Student: The target is bleomycin resistance protein, from the Terrabacteria group: MAGIDFTSIAPIIPVRDLDVALARYRQLGFDARAYQGPNRYGFVDRGRASIHLAEWAEHDPLSTSSSVYLYVTDADALYAEWQMVQARENLGGHLHSPHDTPYGLREFAYVDPDGTLHRVGSPLARR

The starting nanobody, numbered sequentially along its chain, is: EVQLVESGGGLVQAGGSLRLSCVASGITLGDSFRAWYRQPPGNERDWVATIEGSSTEYADSVKGRFTVSRDNAKNTLYLQMNSLEPEDTATYYCWDEDNNIWGQGTLVTVSS

This is the structural model for those sequences.
């Protein structure tokens, strides 16, 4: 009997207002769309990265540990892209600057207004 | 249980100083990415300062007035706030990236 392969994963992350969260992800360059059923649910995709959003009006951004790690081809380039979006749109939350990590990645972070931590990394360039 | 506990907030007149502390338990601060944020009344949280290793960064609104530091022996993060202005009135939170957790906050009120 052939083994079952896992093909993908999509974390499900709470947001206080689905439409606001979807708009923010669109500004960050994701394809972001609402589920067309009765539940307040969203789908957020960029390249092979997928995130799902569940609306929860009583969600407390200070009491969540929601985190995702996004592996990208060039963390500095994505940081620069998102920094320009922040300057134009005032996204809320904060973009922390890129730095070199001891585990071989160039990494930055974005904490959004719902308290979700997005860590973003690419392979560390050789000097 | 992993916790961050802020302290040192209070009422202070404009021009005054306060030092905030954030004591971590259940984790070791080490060289991990740490930050202070603040939430003014009726507003979203704003970033204040970040420390990672020996590197520090500050929001433009506090640069030159606030200093973030760390004492690893005490597992404590500090925010020294000088030349306080009424616009600095907020609840101040420390943040730990590794666990994406926040403290309960400490209120700073700066009167005119």
């Amino acid at each position: 009997m052939a083994g079952i392969d896992f093909t993908s994963i999509a974390p499900i992350i709470p947001v206080r207002d689905l439409d606001v969260a979807l708009a923010r992800y669109r500004q960050l360059g994701f394809d972001a769309r609402a589920y067309q059923g009765p539940n307040r649910y969203g789908f957020v995709d960029r390249g092979r990265a997928s995130i799902h959003l569940a609306e929860w009006a009583e969600h407390d951004p200070l009491s969540t540990s929601s985190s995702v790690y996004l592996y990208v081809t060039d963390a500095d380039a994505l940081y620069a892209e998102w920094q320009m979006v922040q300057a134009r749109e005032n996204l809320g939350g904060h973009l922390h600057s890129p730095h070199d990590t001891p585990y071989g990645l160039r990494e930055f972070a974005y904490v959004d207004p719902d308290g979700t931590l997005h860590r973003v990394g690419s392979p560390l360039a050789r000097r | 249980e992993v916790q961050l506990v802020e302290s040192g907030g209070g009422l202070v007149q404009a021009g005054g100083s306060l030092r905030l502390s954030c004591v971590a338990s259940g984790i070791t601060l080490g060289d991990s990415f740490r930050a202070w944020y603040r939430q003014p009344p009726g507003n979203e949280r704003d970033w204040v300062a970040t420390i990672e290793g020996s590197s520090t960064e500050y929001a433009d609104s506090v640069k030159g007035r606030f200093t973030v530091s760390r004492d690893n022996a005490k597992n404590t993060l500090y925010l020294q706030m000088n030349s306080l202005e009424p616009e600095d009135t907020a609840t101040y939170y420390c943040w730990d990236e590794d666990n994406n957790i926040w403290g309960q906050g400490t209120l700073v009120t700066v009167s005119s």

All structures and binding outcomes here are computed predictions, not measurements.

How does F33D with E57S affect complex formation?

Tutor: It is predicted to be disfavoured. The binder's Phe33 packs against target His96 and His99, whereas Asp33 only grazes His99. Ser57 loses Glu57's hydrogen bond to target Ser97. Either loss could be responsible.

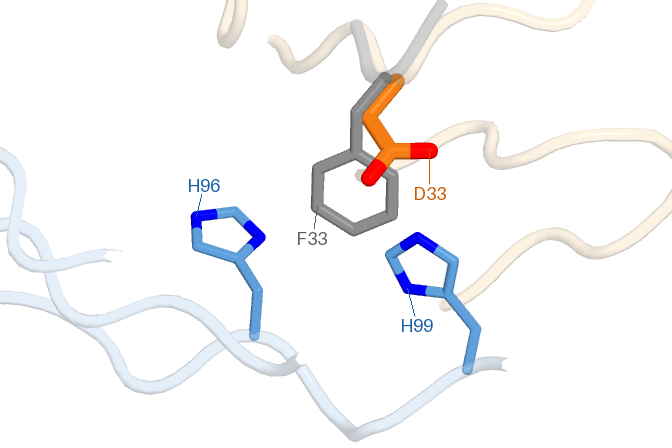
F33D near target His96 and His99, with the old side chain gray, the new orange and target residues blue. Here and below, any dashes link polar atoms that lie close in one sampled model; only those that persist from model to model count as bonds in the text.

Student: Does W95L with E97Q help, hurt or make no difference?

Tutor: It hurts predicted binding badly. In the parent, Trp95 lies against target His96, Val111 and Leu117, and Glu97 against target Leu117 and Arg119. This design cannot be placed reliably. Losing the broad indole ring may matter, but the mutations come together.

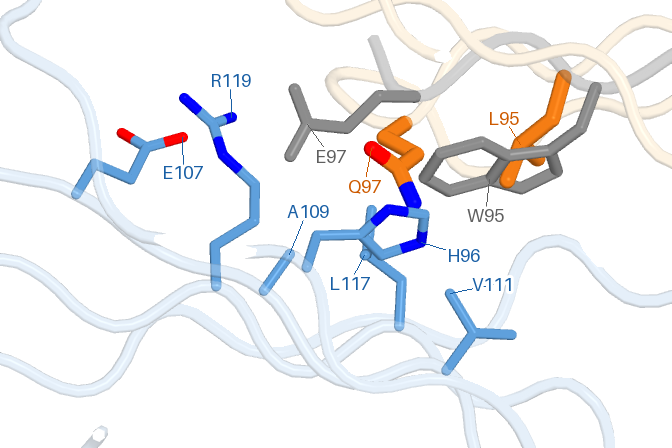
W95L and E97Q near target His96, Val111, Leu117 and Arg119.

Student: Tighter or looser binding after E57Q with W95Y?

Tutor: Much looser, in the prediction, with no dependable binding geometry. Tyrosine is aromatic but may not cover the target's Val111 and Leu117 as tryptophan does. Changing Glu57, the partner of target Ser97, could also contribute.

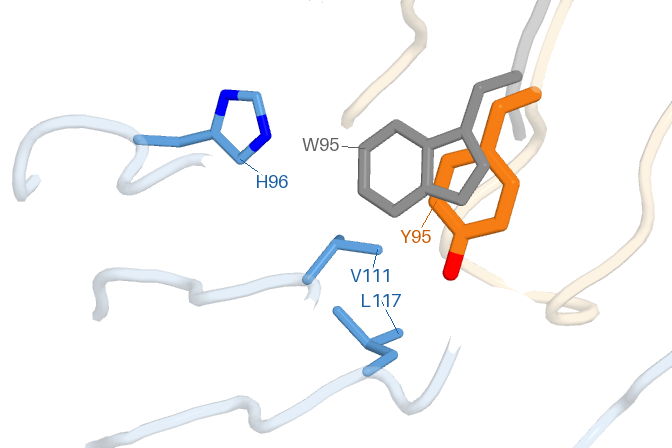
W95Y near target His96, Val111 and Leu117.

Student: Would A35P with N100S disrupt binding?

Tutor: Yes, severe disruption is predicted, leaving the docking uncertain. The parent's Ala35 only brushes target His96, while its Asn100 hydrogen-bonds to the backbone of target Ser66 and Gly115. Serine may fall short of those partners, and proline may distort the binder's strand.

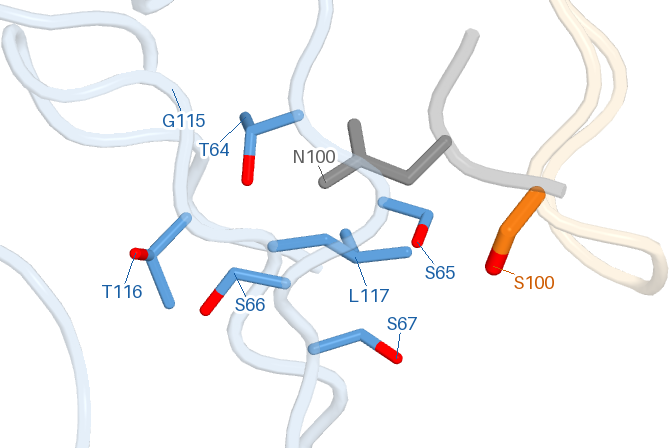
N100S near target Ser65, Ser66, Gly115 and Leu117.

Student: Suppose E97D were present. Would this be a poorer binder?

Tutor: Yes, it is predicted to be poorer. Asp97 gains a salt bridge to target Arg119, but loses Glu97's packing on Leu117 and Arg119 and stays near the target's negative Glu107. Reach seems to matter more than that charge pair.

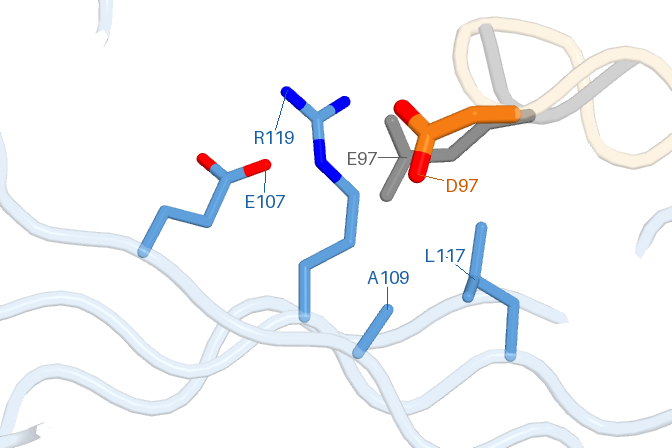
E97D near target Glu107, Leu117 and Arg119.

Student: What does N99D do to complex formation?

Tutor: It is predicted to leave it about unchanged. The binder's Asn99 scarcely reaches target Ser65, and Asp99 makes no lasting contact, so there seems little to gain or lose. The parent stays.

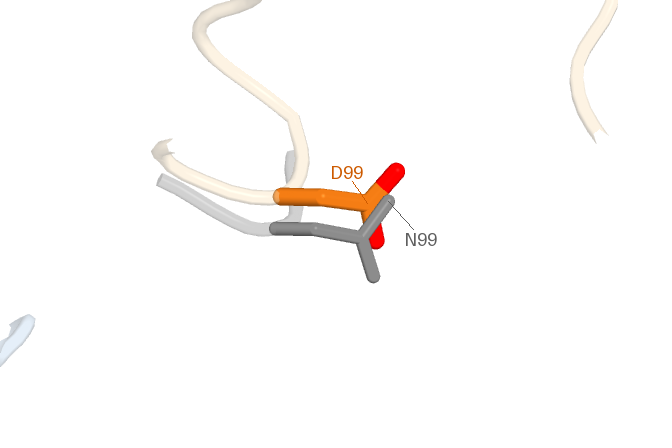
N99D, with no target residue close enough to draw.

Student: How would you rate A35V?

Tutor: It hurts predicted binding. Val35 packs against target His96, which alanine hardly reaches, but the binder's Thr50 loses its hydrogen bond to that histidine. The added bulk may disturb a more useful polar contact.

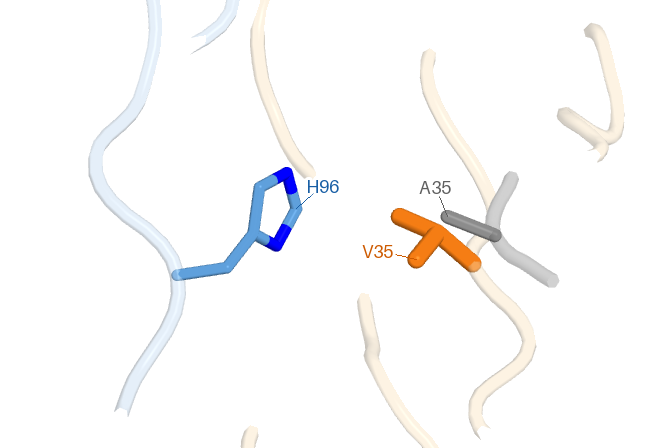
A35V beside target His96.

Student: Is binding tighter or looser with T50Y?

Tutor: Far looser, by prediction. The parent's small Thr50 hydrogen-bonds to target His96, and with tyrosine no trustworthy complex emerges. Its hydroxyl sits beyond a large ring, probably too far out to substitute.

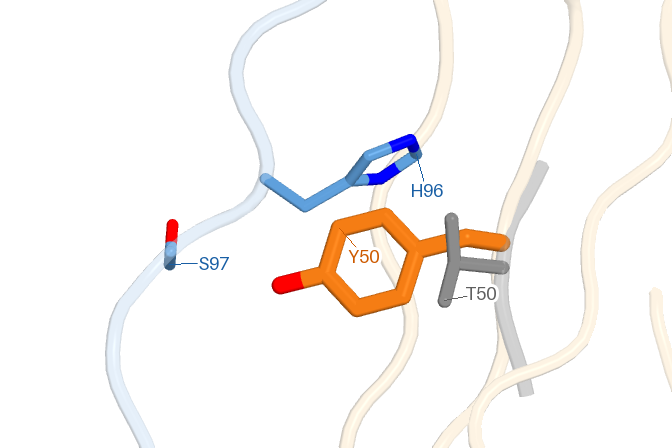
T50Y near target His96 and Ser97.

Student: Would N100L disrupt binding?

Tutor: Yes, predicted binding suffers greatly, and the binder finds no clear placement. Leucine is close to asparagine in size, but its nonpolar side chain cannot hydrogen-bond to the target backbone at Ser66 and Gly115. This spot probably needs polarity.

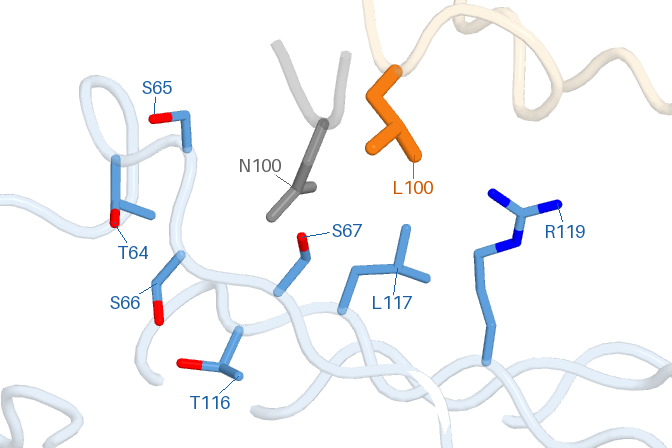
N100L near target Ser65, Ser66 and Leu117.

Student: Suppose it carried T50W and E57I. Would it bind more poorly?

Tutor: Yes, far more poorly in the prediction, with no reliable arrangement to inspect. The mutations remove the side chains that hydrogen-bond to target His96 and Ser97. Tryptophan may crowd His96, though its effect is not isolated.

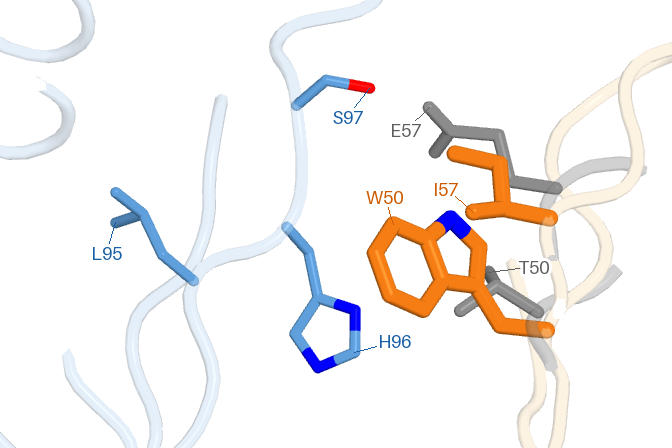
T50W and E57I near target Leu95, His96 and Ser97.

Student: What happens to complex formation with E97K and N100D?

Tutor: Little change is predicted. Lys97 forms a salt bridge with target Glu107 and a hydrogen bond to Tyr103, but sits near the target's positive Arg119. Asp100 packs against target Ser67 and Leu117 without asparagine's backbone hydrogen bonds. Gains and losses may cancel, and the starting design remains the parent.

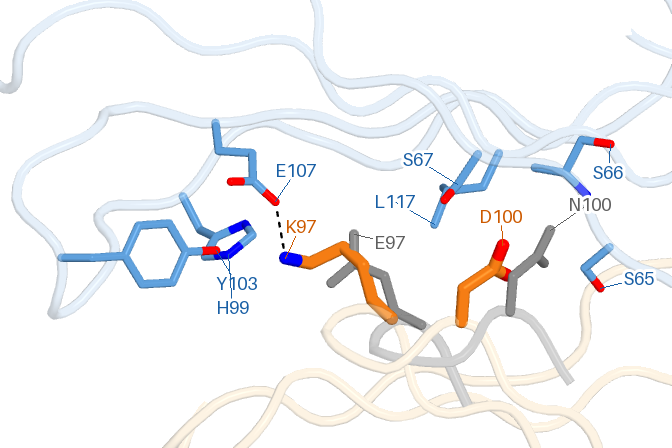
E97K and N100D near target Ser67, Tyr103, Glu107 and Leu117.

Student: Is F33L helpful, harmful or neutral?

Tutor: It helps predicted binding, so this design becomes the parent. Leu33 keeps contact with target His96 and gives up His99, while the binder's Thr50 now also packs against His96. Replacing the rigid ring may let these neighbours settle around the histidine.

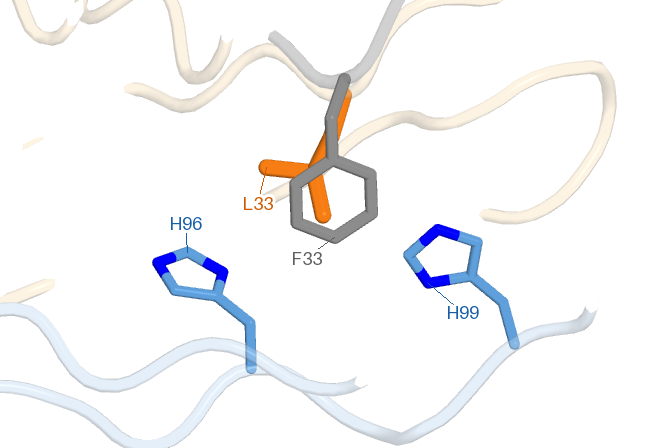
F33L near target His96 and His99.

Student: Tighter or looser after T50I?

Tutor: Much looser binding is expected. Ile50 still rests against target His96, but the hydrogen bond disappears. Isoleucine branches like threonine and lacks its hydroxyl, which suggests this position needs a small hydrogen-bonding side chain.

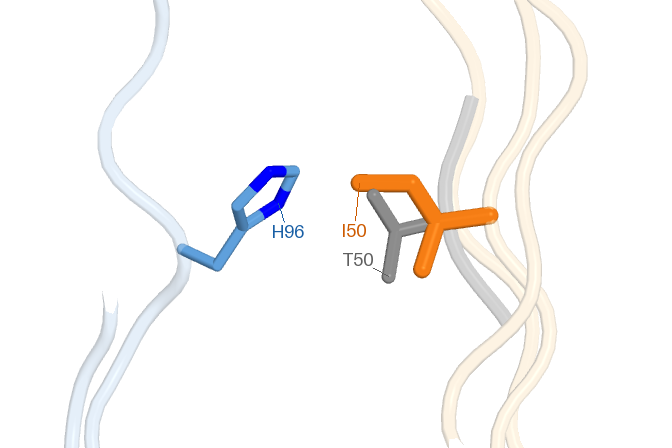
T50I beside target His96.

Student: Would L33R disrupt binding?

Tutor: No, predicted binding looks undisturbed. Arg33 keeps the packing on target His96 and adds hydrogen bonds to target His99 and the Ser97 backbone. The cost of confining a flexible, charged side chain may offset them. Leu33 stays.

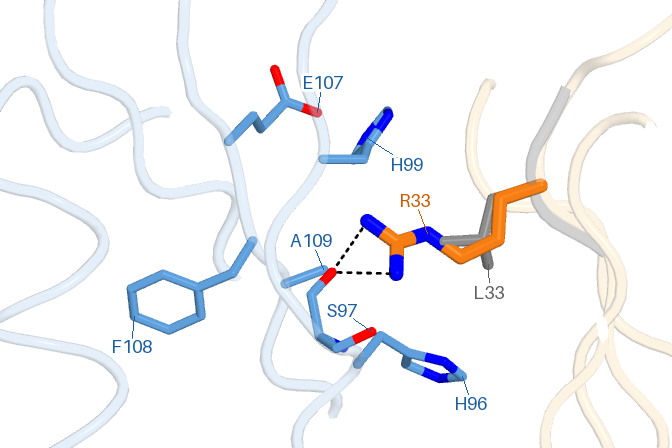
L33R near target His96, Ser97 and His99.

Student: With N100T, would this be a poorer binder?

Tutor: Yes, a far poorer one is predicted, without a convincing docked position. Threonine is polar, but it is shorter and branches earlier than asparagine, so it may fit badly against the target's Ser66 and Gly115.

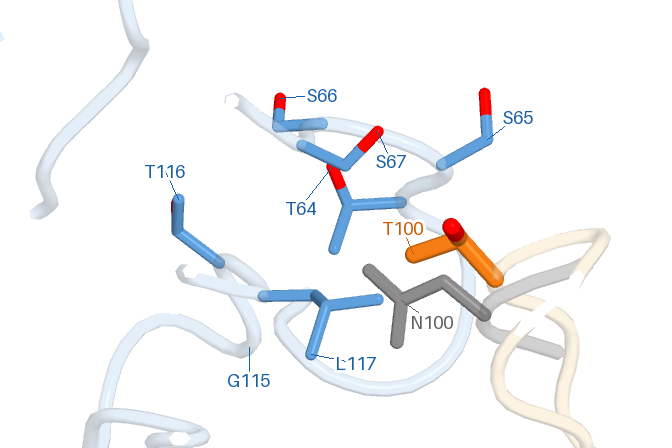
N100T near target Ser66, Gly115 and Leu117.

Student: How do E52L and N99L together affect complex formation?

Tutor: It is predicted to be favoured, and both pass into the parent. Leu52 packs against target His99 without Glu52's hydrogen bond, Leu99 has no stable target contact, and the binder's Glu97 regains packing on target Arg119. A nonpolar neighbour may suit His99, but neither mutation can be credited alone.

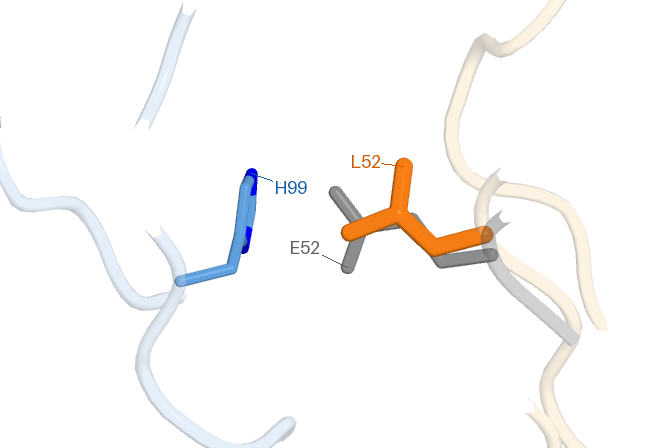
E52L beside target His99.

Student: Does N100Y help, hurt or do neither?

Tutor: It hurts predicted binding greatly. Tyr100 spreads over target Ser65, Ser66, Gly115 and Leu117, still hydrogen-bonding to Gly115 but no longer to Ser65 or Ser66. The binder's Glu97 also loses its packing, although it and Asp98 gain salt bridges to target Arg119. The ring may be too bulky for the original fit.

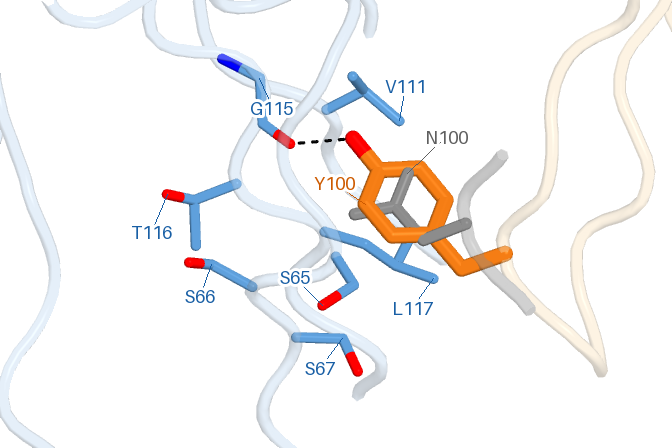
N100Y near target Ser65, Ser66, Gly115 and Leu117.

Student: Tighter or looser with E97Y?

Tutor: Tighter, as modelled, making this the new parent. Tyr97 hydrogen-bonds to target Glu107 and Arg119 and lies against Ala109, Leu117 and Arg119. It removes the like-charge pairing with Glu107, and a neutral ring tipped with a hydroxyl plausibly suits this partly greasy, partly charged patch.

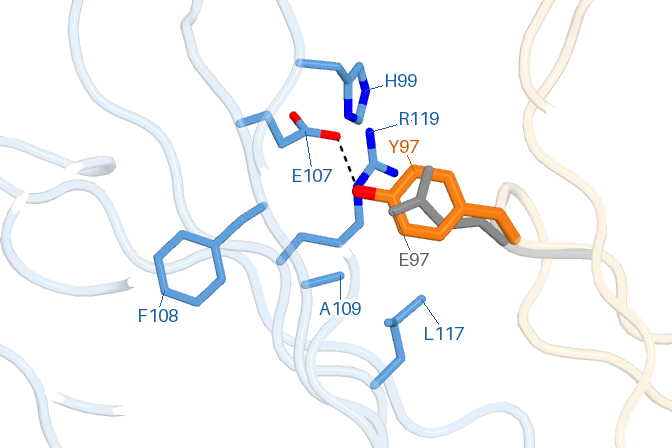
E97Y near target Glu107, Ala109, Leu117 and Arg119.

Student: Would Y97N disrupt binding?

Tutor: Yes, predicted binding weakens. Asn97 only skims the target's Glu107, Ala109, Leu117 and Arg119, losing tyrosine's packing and hydrogen bonds. Neutrality without reach seems insufficient, so Tyr97 stays.

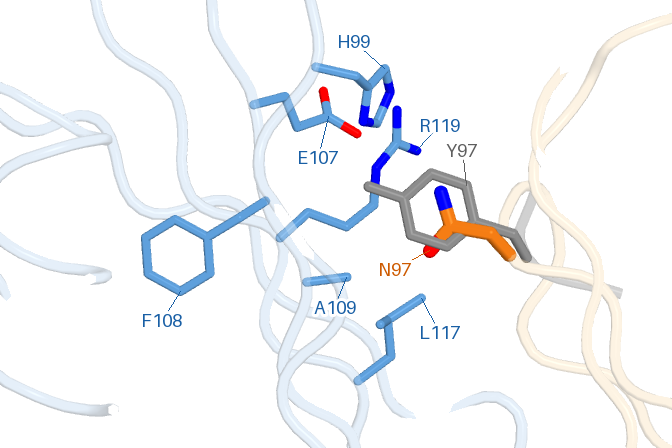
Y97N near target Glu107, Ala109, Leu117 and Arg119.

Student: Which design is best overall?

Tutor: The one carrying F33L, E52L, E97Y and N99L. It is predicted to bind far better than the start, with a confidently modelled interface: EVQLVESGGGLVQAGGSLRLSCVASGITLGDSLRAWYRQPPGNERDWVATILGSSTEYADSVKGRFTVSRDNAKNTLYLQMNSLEPEDTATYYCWDYDLNIWGQGTLVTVSS

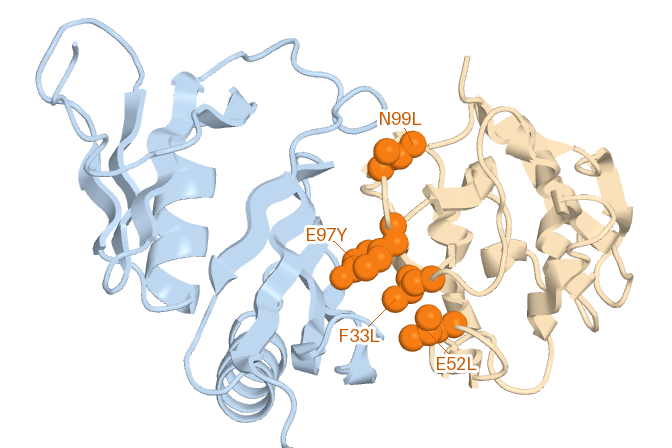
The final complex, with the target pale blue, the binder pale orange and the mutated side chains as orange spheres.

Student: What does this target want from a binder?

Tutor: The predictions favour aromatic packing on its strands, with well-placed hydrogen bonds. On the binder, that means Tyr97 reaching target Glu107 and Arg119, small polar Thr50 at target His96, and Asn100 against the target backbone. Trp95 also appears important, though it is only replaced alongside other mutations.

Leucine is favoured over phenylalanine at binder position 33, with arginine about as good, and Leu52 and Leu99 are supported as a pair. The framework supplies contacts never varied here: Tyr37 and Trp47 on target His94, Glu44 with target Arg16, and Arg45, Tyr93 and Trp102 around target Leu62.

The predictions argue against short side chains at binder position 97, bulky or nonpolar ones at 50, and enlarging Ala35. At 100, the only tolerated replacement is the similarly shaped aspartate, seen together with E97K. They favour preserving the existing fit over adding a salt bridge or extra bulk at its expense.